Student: The target is a GIY-YIG nuclease family protein from an unclassified Mesorhizobium, possibly just one domain: MRFYEYVYFIKPVGMDGPVKIGCTIDVQKRLRELEKSSPMQLEVAAFVRGGLGLERKLHAYFQASHSHGEWFHRSIALAHLIEKLRNGVAISDAIDLSGVKILRSGVLAASVRELRPDLFEVA

The starting binder is a nanobody: QVQLQESGGGLVQAGGSLRLSCAASGGTISDYDMGWFRQAPGKEREFVAASNWILRSTYYADSVRGRFTISRDNAKNTVYLEMNSLKPEDTAVYYCAAARMFDPSNPSPDEVDFWGQGTQVTVSS

Folding the sequences together gives this model.
């Protein structure tokens, strides 16, 4: 039995955001779980193979547009990433996470925000 | 447990067309990403096409884009691959595949939960 983890981007149907960025082994099951506690229907906007490390880097990258929990406001950068992933662009080509630093304790560095603040404005 | 059975393979001249079918039993395909892989003699199994249920999209290997079309009919529990403008390099055993999900950027045989037994497609020059 082989498991892959996926990073997913889930949002309310008919809205551009907010977007939940999470990690799971089964995106379909996770969507159904989230809908049970949501007042709105949800849909998967994109997903890509990747684990907790990728999820943490994406959370750090988009921290400026963070709302609460794992939910993020739709920024220009987040919208571009989702569109590329929906079109099958590999994660390494769709976004440059090389400047994101994840500390051993899980404390995130803000260096990407300092370099490109324009990417974190709400679209 | 889902069981997959391909049909529709055969011998065809270059430039011709074939339609493969994949009938599922023992479960419904409505909750699966469905796809087609192929394996030529001496080569590894390679991705051909996928129908991603959760994203409601289809995607194709570069080598078949524009020539092949994947579709599904959940009511008939069946997936199809329409192959047009066939070339000798399309010669292979074609396998139907079901996965909880395929990564659109790099669909992998390792993501597959259930395989069909395969159907031979031979394209003569």
């Amino acid at each position: 039995m082989r498991f892959y983890e996926y990073v997913y981007f889930i949002k309310p149907v008919g809205m551009d955001g907010p977007v939940k960025i999470g990690c799971t082994i089964d995106v379909q099951k996770r969507l159904r779980e989230l809908e049970k506690s949501s007042p709105m229907q949800l849909e998967v906007a994109a997903f890509v193979r990747g684990g907790l490390g990728l999820e943490r880097k994406l959370h750090a990258y988009f921290q400026a547009s963070h709302s609460h929990g794992e939910w993020f406001h739709r920024s220009i950068a987040l919208a571009h990433l989702i569109e590329k992933l929906r079109n099958g662009v590999a994660i390494s080509d769709a976004i440059d996470l090389s400047g994101v630093k994840i500390l051993r304790s899980g404390v995130l560095a803000a260096s990407v925000r300092e370099l490109r603040p324009d990417l974190f404005e709400v679209a | 447990q889902v069981q997959l059975q391909e049909s529709g393979g055969g011998l065809v001249q270059a430039g011709g067309s074939l339609r493969l079918s994949c009938a599922a039993s023992g479960g419904t395909i409505s909750d699966y990403d469905m796809g087609w892989f192929r394996q030529a003699p001496g080569k590894e199994r390679e991705f051909v096409a996928a129908s991603n249920w959760i994203l409601r999209s289809t995607y194709y290997a570069d080598s078949v884009r524009g020539r092949f079309t994947i579709s599904r009919d959940n009511a008939k529990n069946t997936v199809y691959l329409e192959m047009n403008s066939l070339k000798p390099e399309d010669t292979a055993v074609y396998y139907c595949a079901a996965a909880r999900m395929f990564d659109p950027s790099n669909p992998s045989p390792d993501e597959v939960d259930f395989w069909g037994q395969g159907t031979q497609v031979t394209v003569s020059s």

How does it sit?

Tutor: The structures and binding effects here, however plausible, are computed rather than measured. Numbering is sequential along each chain, with no antibody scheme.

The binder's Asn52, Ile54 and Leu55 in CDR2, and Met101 and Pro104 in CDR3, gather around target Phe47. Salt bridges join binder Arg100, Asp110 and Glu111 to target Asp26, Arg2 and Arg49, respectively. This design is our template until a variant outperforms it.

Student: Is Leu55Val/Arg100Gly neutral as far as binding goes?

Tutor: No, it's predicted to be detrimental. In the template, Leu55 rests against target Val44, Ala46 and Phe47, while Arg100 pairs with target Asp26. The variant has no reliable pose. Shortening these side chains could cost both interactions, but their effects aren't separated here.

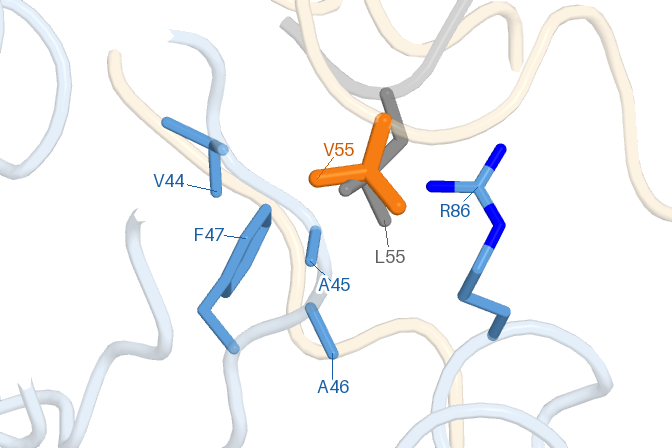
Leu55Val laid onto the template's pose, with the old side chain gray, the new one orange, and target Val44, Ala46, Phe47 and Arg86 blue. Each close-up shows one of several predicted models, with close polar atoms joined by dashes; the text follows the consensus of the predictions, so the two can differ.

Student: What happens to binding with Asp31Gln/Asp110Glu?

Tutor: It probably stays level, so we keep the template. Gln31 retains a backbone hydrogen bond to target Gln28. Glu110 exchanges the salt bridge to target Arg2 and contacts with target Tyr4 for a backbone hydrogen bond to Arg2, suggesting that bridge is dispensable.

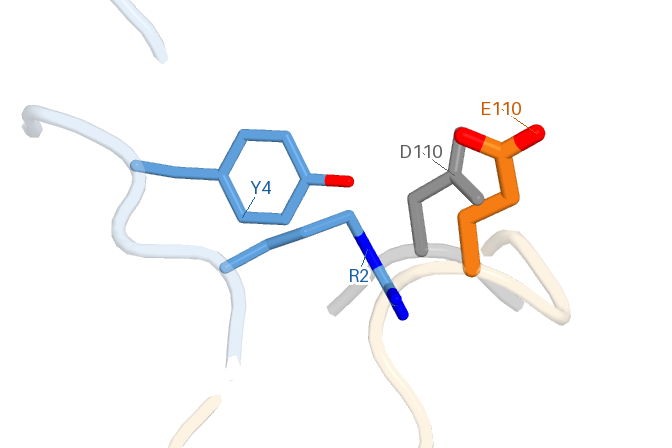
Asp110Glu beside target Arg2 and Tyr4.

Student: Is Asp103Phe deleterious to binding?

Tutor: Yes, according to the prediction. Asp103 lies against target Arg49 and hydrogen-bonds to its backbone. With phenylalanine, the binder can't be placed confidently; perhaps the rigid ring is hard to accommodate.

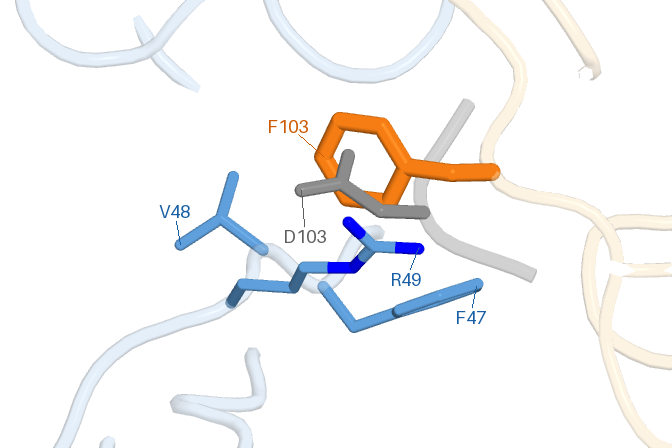
Asp103Phe with target Phe47, Val48 and Arg49.

Student: The Asp110Trp variant and the template bind about equally. True or false?

Tutor: True, as modelled. Tryptophan still leans on target Tyr4 but gives up the hydrogen bond to it and the salt bridge with target Arg2. The position seems to have room for bulk without rewarding it.

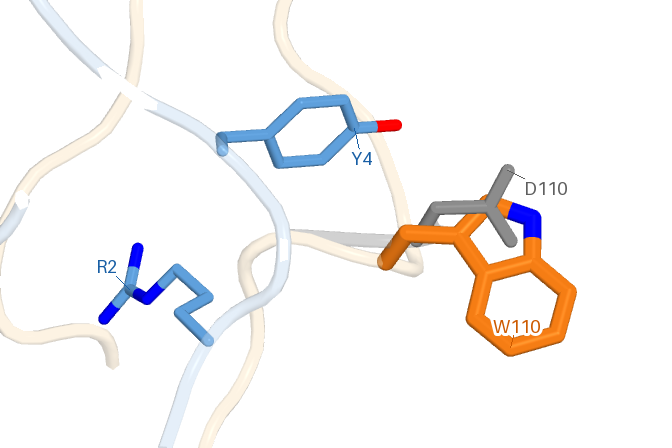
Asp110Trp beside target Arg2 and Tyr4.

Student: With Ser105Ile/Asn106Thr, should we expect improvement?

Tutor: No, expect a decline. Ser105 nestles against the target loop at Gly88 and Ala90, and Asn106 makes a backbone hydrogen bond to target Arg49. No dependable pose emerges afterward. Branched side chains may crowd this region, though either mutation could be responsible.

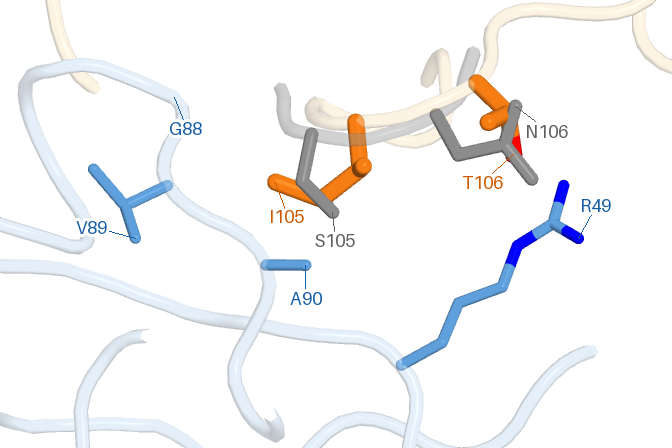
Ser105Ile/Asn106Thr with target Arg49, Gly88, Val89 and Ala90.

Student: Is Pro104Thr a neutral change?

Tutor: No, predicted binding suffers. Proline sits against target Phe47, whereas the variant's placement is uncertain. Threonine is more polar and frees the backbone, so it may sacrifice both packing and loop shape.

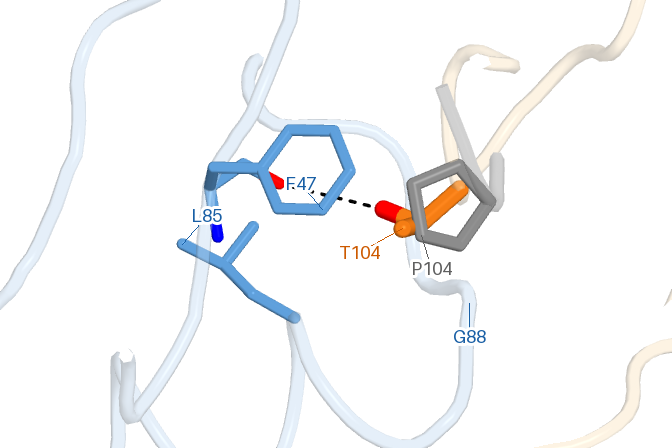
Pro104Thr with target Phe47, Leu85 and Gly88.

Student: What happens when the binder carries Asp103Leu?

Tutor: Binding probably holds steady. Leucine loses the hydrogen bond to target Arg49's backbone but touches both Arg49 and Phe47, while some packing elsewhere disappears. Since the charge is expendable, phenylalanine's trouble here is more likely its size or shape.

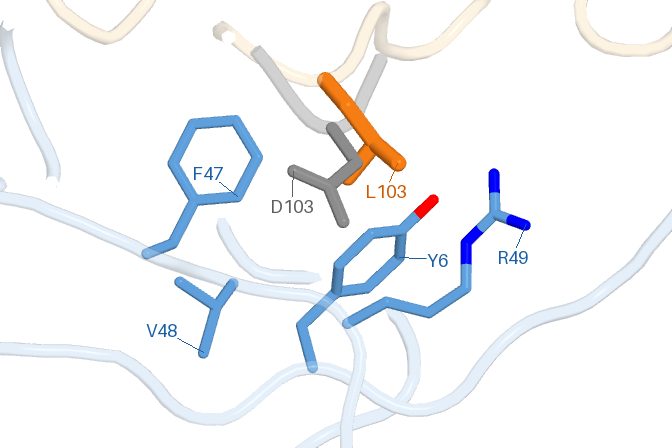
Asp103Leu among target Tyr6, Phe47, Val48 and Arg49.

Student: Does Ser105Pro harm binding?

Tutor: Yes, it's predicted to. Serine's fit against target Gly88 and Ala90 gives way to an unresolved pose. Proline removes a backbone hydrogen-bond donor and, directly after binder Pro104, may force an unsuitable bend.

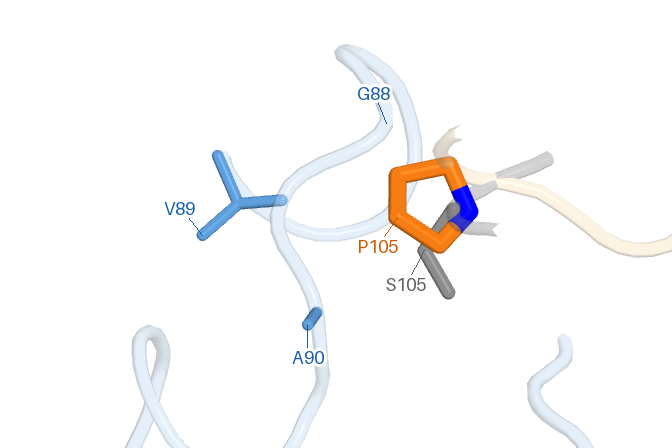
Ser105Pro beside target Gly88, Val89 and Ala90.

Student: True or false: Asp31Gly/Leu55Phe binds about as well as the template?

Tutor: False; its computed binding is worse. Asp31's backbone hydrogen bond to target Gln28 and Leu55's hydrophobic contacts can't be traced in the variant, which lacks a convincing pose. Glycine might loosen CDR1, or phenylalanine might overfill leucine's space.

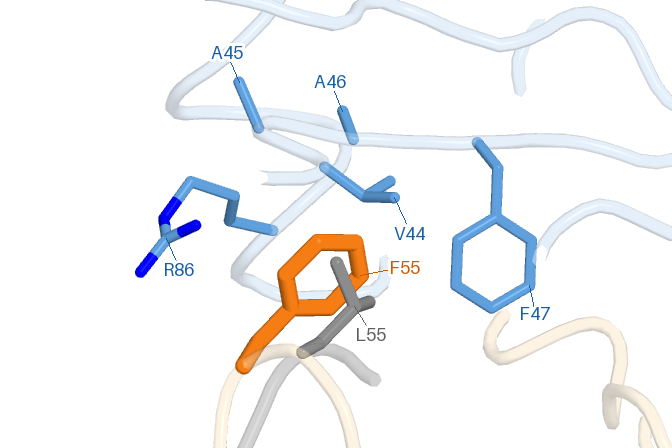
Leu55Phe with target Val44, Ala46, Phe47 and Arg86.

Student: Should we expect Asp31His/Ser105Asp to improve the binder?

Tutor: No, expect weaker binding. The original residues meet target Gln28 and the Gly88 loop, respectively; where their replacements sit is unclear. A charge against that nonpolar stretch of loop could be costly, but His31 may contribute too.

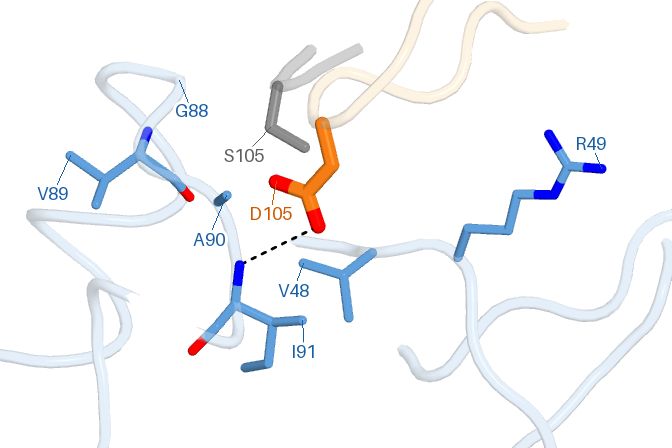
Ser105Asp with target Arg49, Gly88, Val89 and Ala90.

Student: Is Asp110Pro neutral for binding?

Tutor: Yes, in the prediction. Proline only grazes target Tyr4 and loses the bridge to target Arg2. Elsewhere, binder Tyr59 gains contact with target Asn87, while binder Asp103 loses its hydrogen bond. Again, position 110 looks permissive.

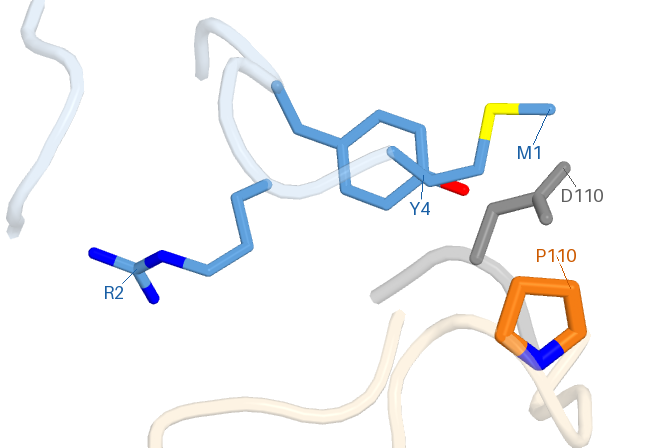
Asp110Pro beside target Met1, Arg2 and Tyr4.

Student: What happens with Leu55Val alone?

Tutor: Binding probably deteriorates. There is no trustworthy pose even with binder Arg100 intact, so this mutation suffices for a decline. Valine is shorter and branches earlier, and may not reach across target Val44, Ala46 and Phe47 as leucine does.

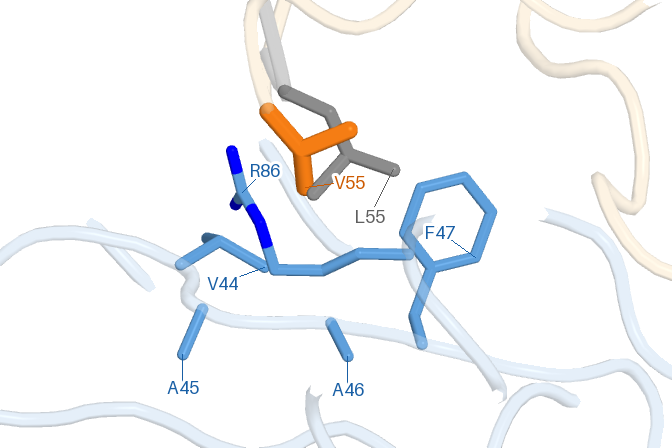
Leu55Val with target Val44, Ala46, Phe47 and Arg86.

Student: Is Ser57Lys deleterious?

Tutor: No, it's predicted to be advantageous, and this variant becomes the template. Serine has no consistent target contact, whereas lysine lies along target Arg86 and hydrogen-bonds to Asn87. Its length plausibly lets CDR2 reach that helix. Meanwhile, binder Asp110 gains a salt bridge with target Arg49, and binder Arg100 loses its bridge to target Asp26.

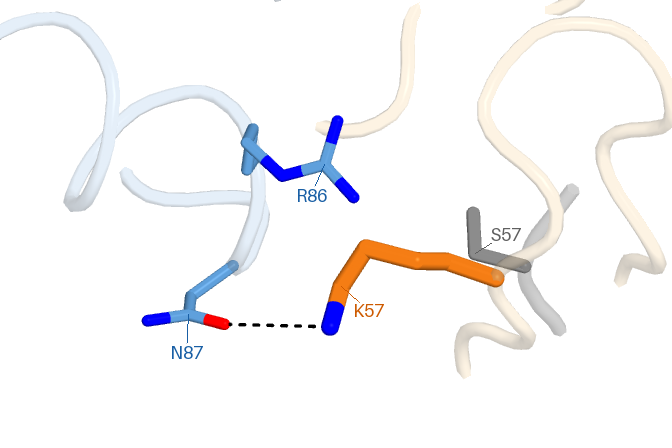
Ser57Lys beside target Arg86 and Asn87.

Student: Asn52Ile/Ser105Ala and this template bind about equally. True or false?

Tutor: False; the variant is predicted to bind far better and becomes the template. Ile52 meets target Phe47, as asparagine does, and Ala105 keeps serine's contact with target Ala90. Binder Lys57 loses its hydrogen bond, while binder Ile54 regains target Val27.

Those contacts alone don't explain so large a gain. Both mutations replace polar groups facing nonpolar partners, which may make shedding water easier, but neither can take sole credit.

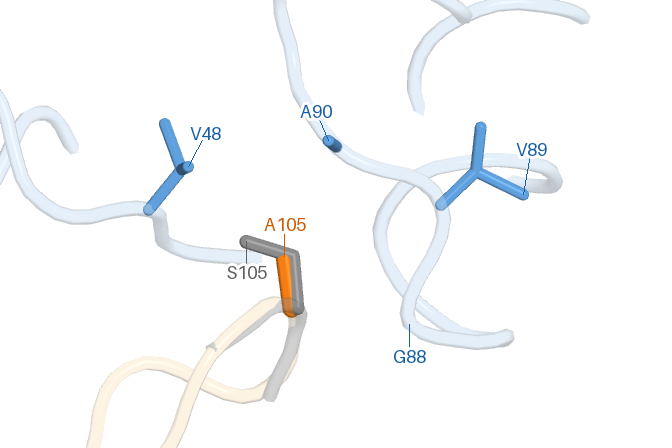
Ser105Ala with target Val48, Gly88, Val89 and Ala90.

Student: If we introduce Ile54Val/Met101Asn, should the binder improve?

Tutor: Yes, improvement is expected, and both mutations join the template. Val54 keeps target Val44 and Phe47 but lets go of Val27 and Gln28. Asn101 preserves methionine's contacts with target Tyr6, Val27 and Phe47, adding a hydrogen bond to Val27's backbone. That bond may anchor CDR3, although the mutations aren't tested separately.

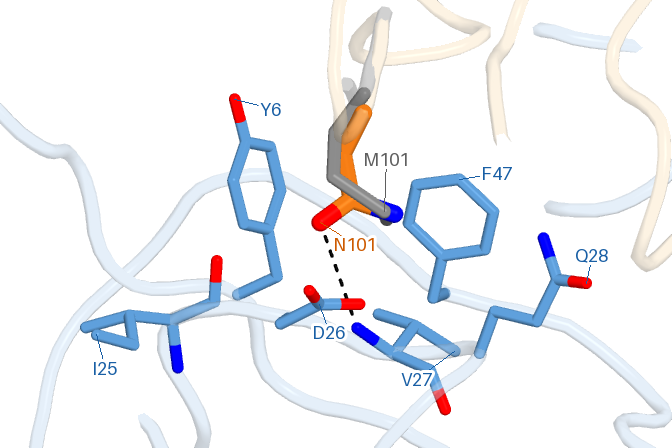
Met101Asn among target Tyr6, Asp26, Val27 and Phe47.

Student: Is Asp110Glu neutral on this template?

Tutor: Yes, modelled binding is about the same, so the template stands. Glutamate loses the hydrogen bond to target Tyr4 but still rests against it and pairs with target Arg49. Either acid apparently serves.

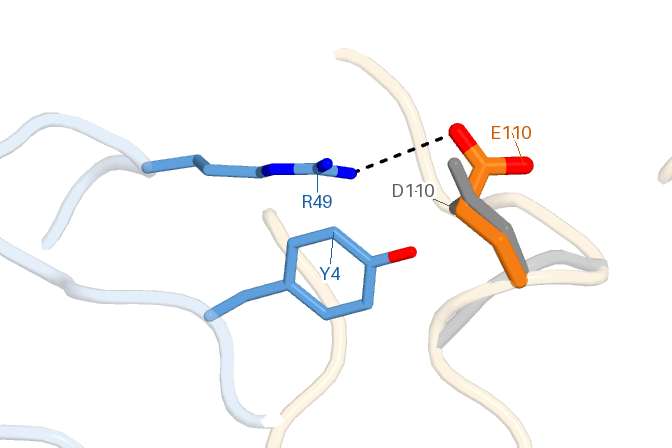
Asp110Glu beside target Tyr4 and Arg49.

Student: Which design is best overall?

Tutor: The one carrying Asn52Ile/Ile54Val/Ser57Lys/Met101Asn/Ser105Ala, with a confidently modelled interface and far better predicted binding than the start: QVQLQESGGGLVQAGGSLRLSCAASGGTISDYDMGWFRQAPGKEREFVAASIWVLRKTYYADSVRGRFTISRDNAKNTVYLEMNSLKPEDTAVYYCAAARNFDPANPSPDEVDFWGQGTQVTVSS

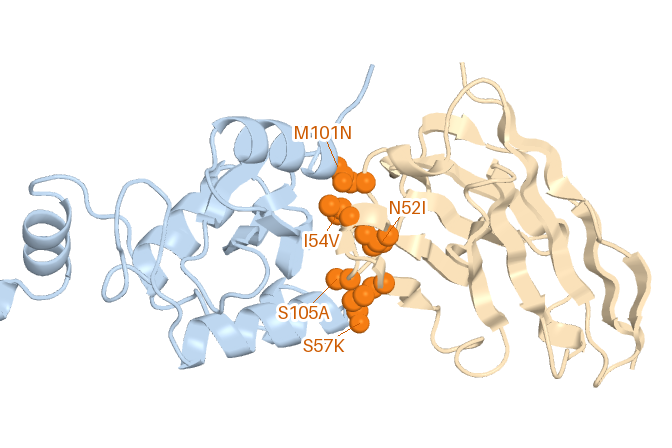
The final complex, with the target pale blue, the binder pale orange and side chains differing from the start as orange spheres.

Student: What does this target want from a binder?

Tutor: The predictions favor nonpolar cover around target Phe47, supplied by binder Ile52, Val54, Leu55 and Pro104, and a small Ala105 against target Ala90. They also favor a long Lys57 reaching target Arg86 and an Asn101 that hydrogen-bonds to target Val27's backbone. Support for the choices at 52, 54, 101 and 105 comes from paired mutations. Around this core, binder Tyr59 holds target Arg86's backbone, and binder Glu111 engages target Tyr6 and Arg49. Binder position 110 tolerates very different side chains.

In the binder, the predictions argue against valine at 55, phenylalanine at 103, threonine at 104 and proline at 105. Less certainly, they also discourage an aromatic ring at 55 and bulk or charge at 105.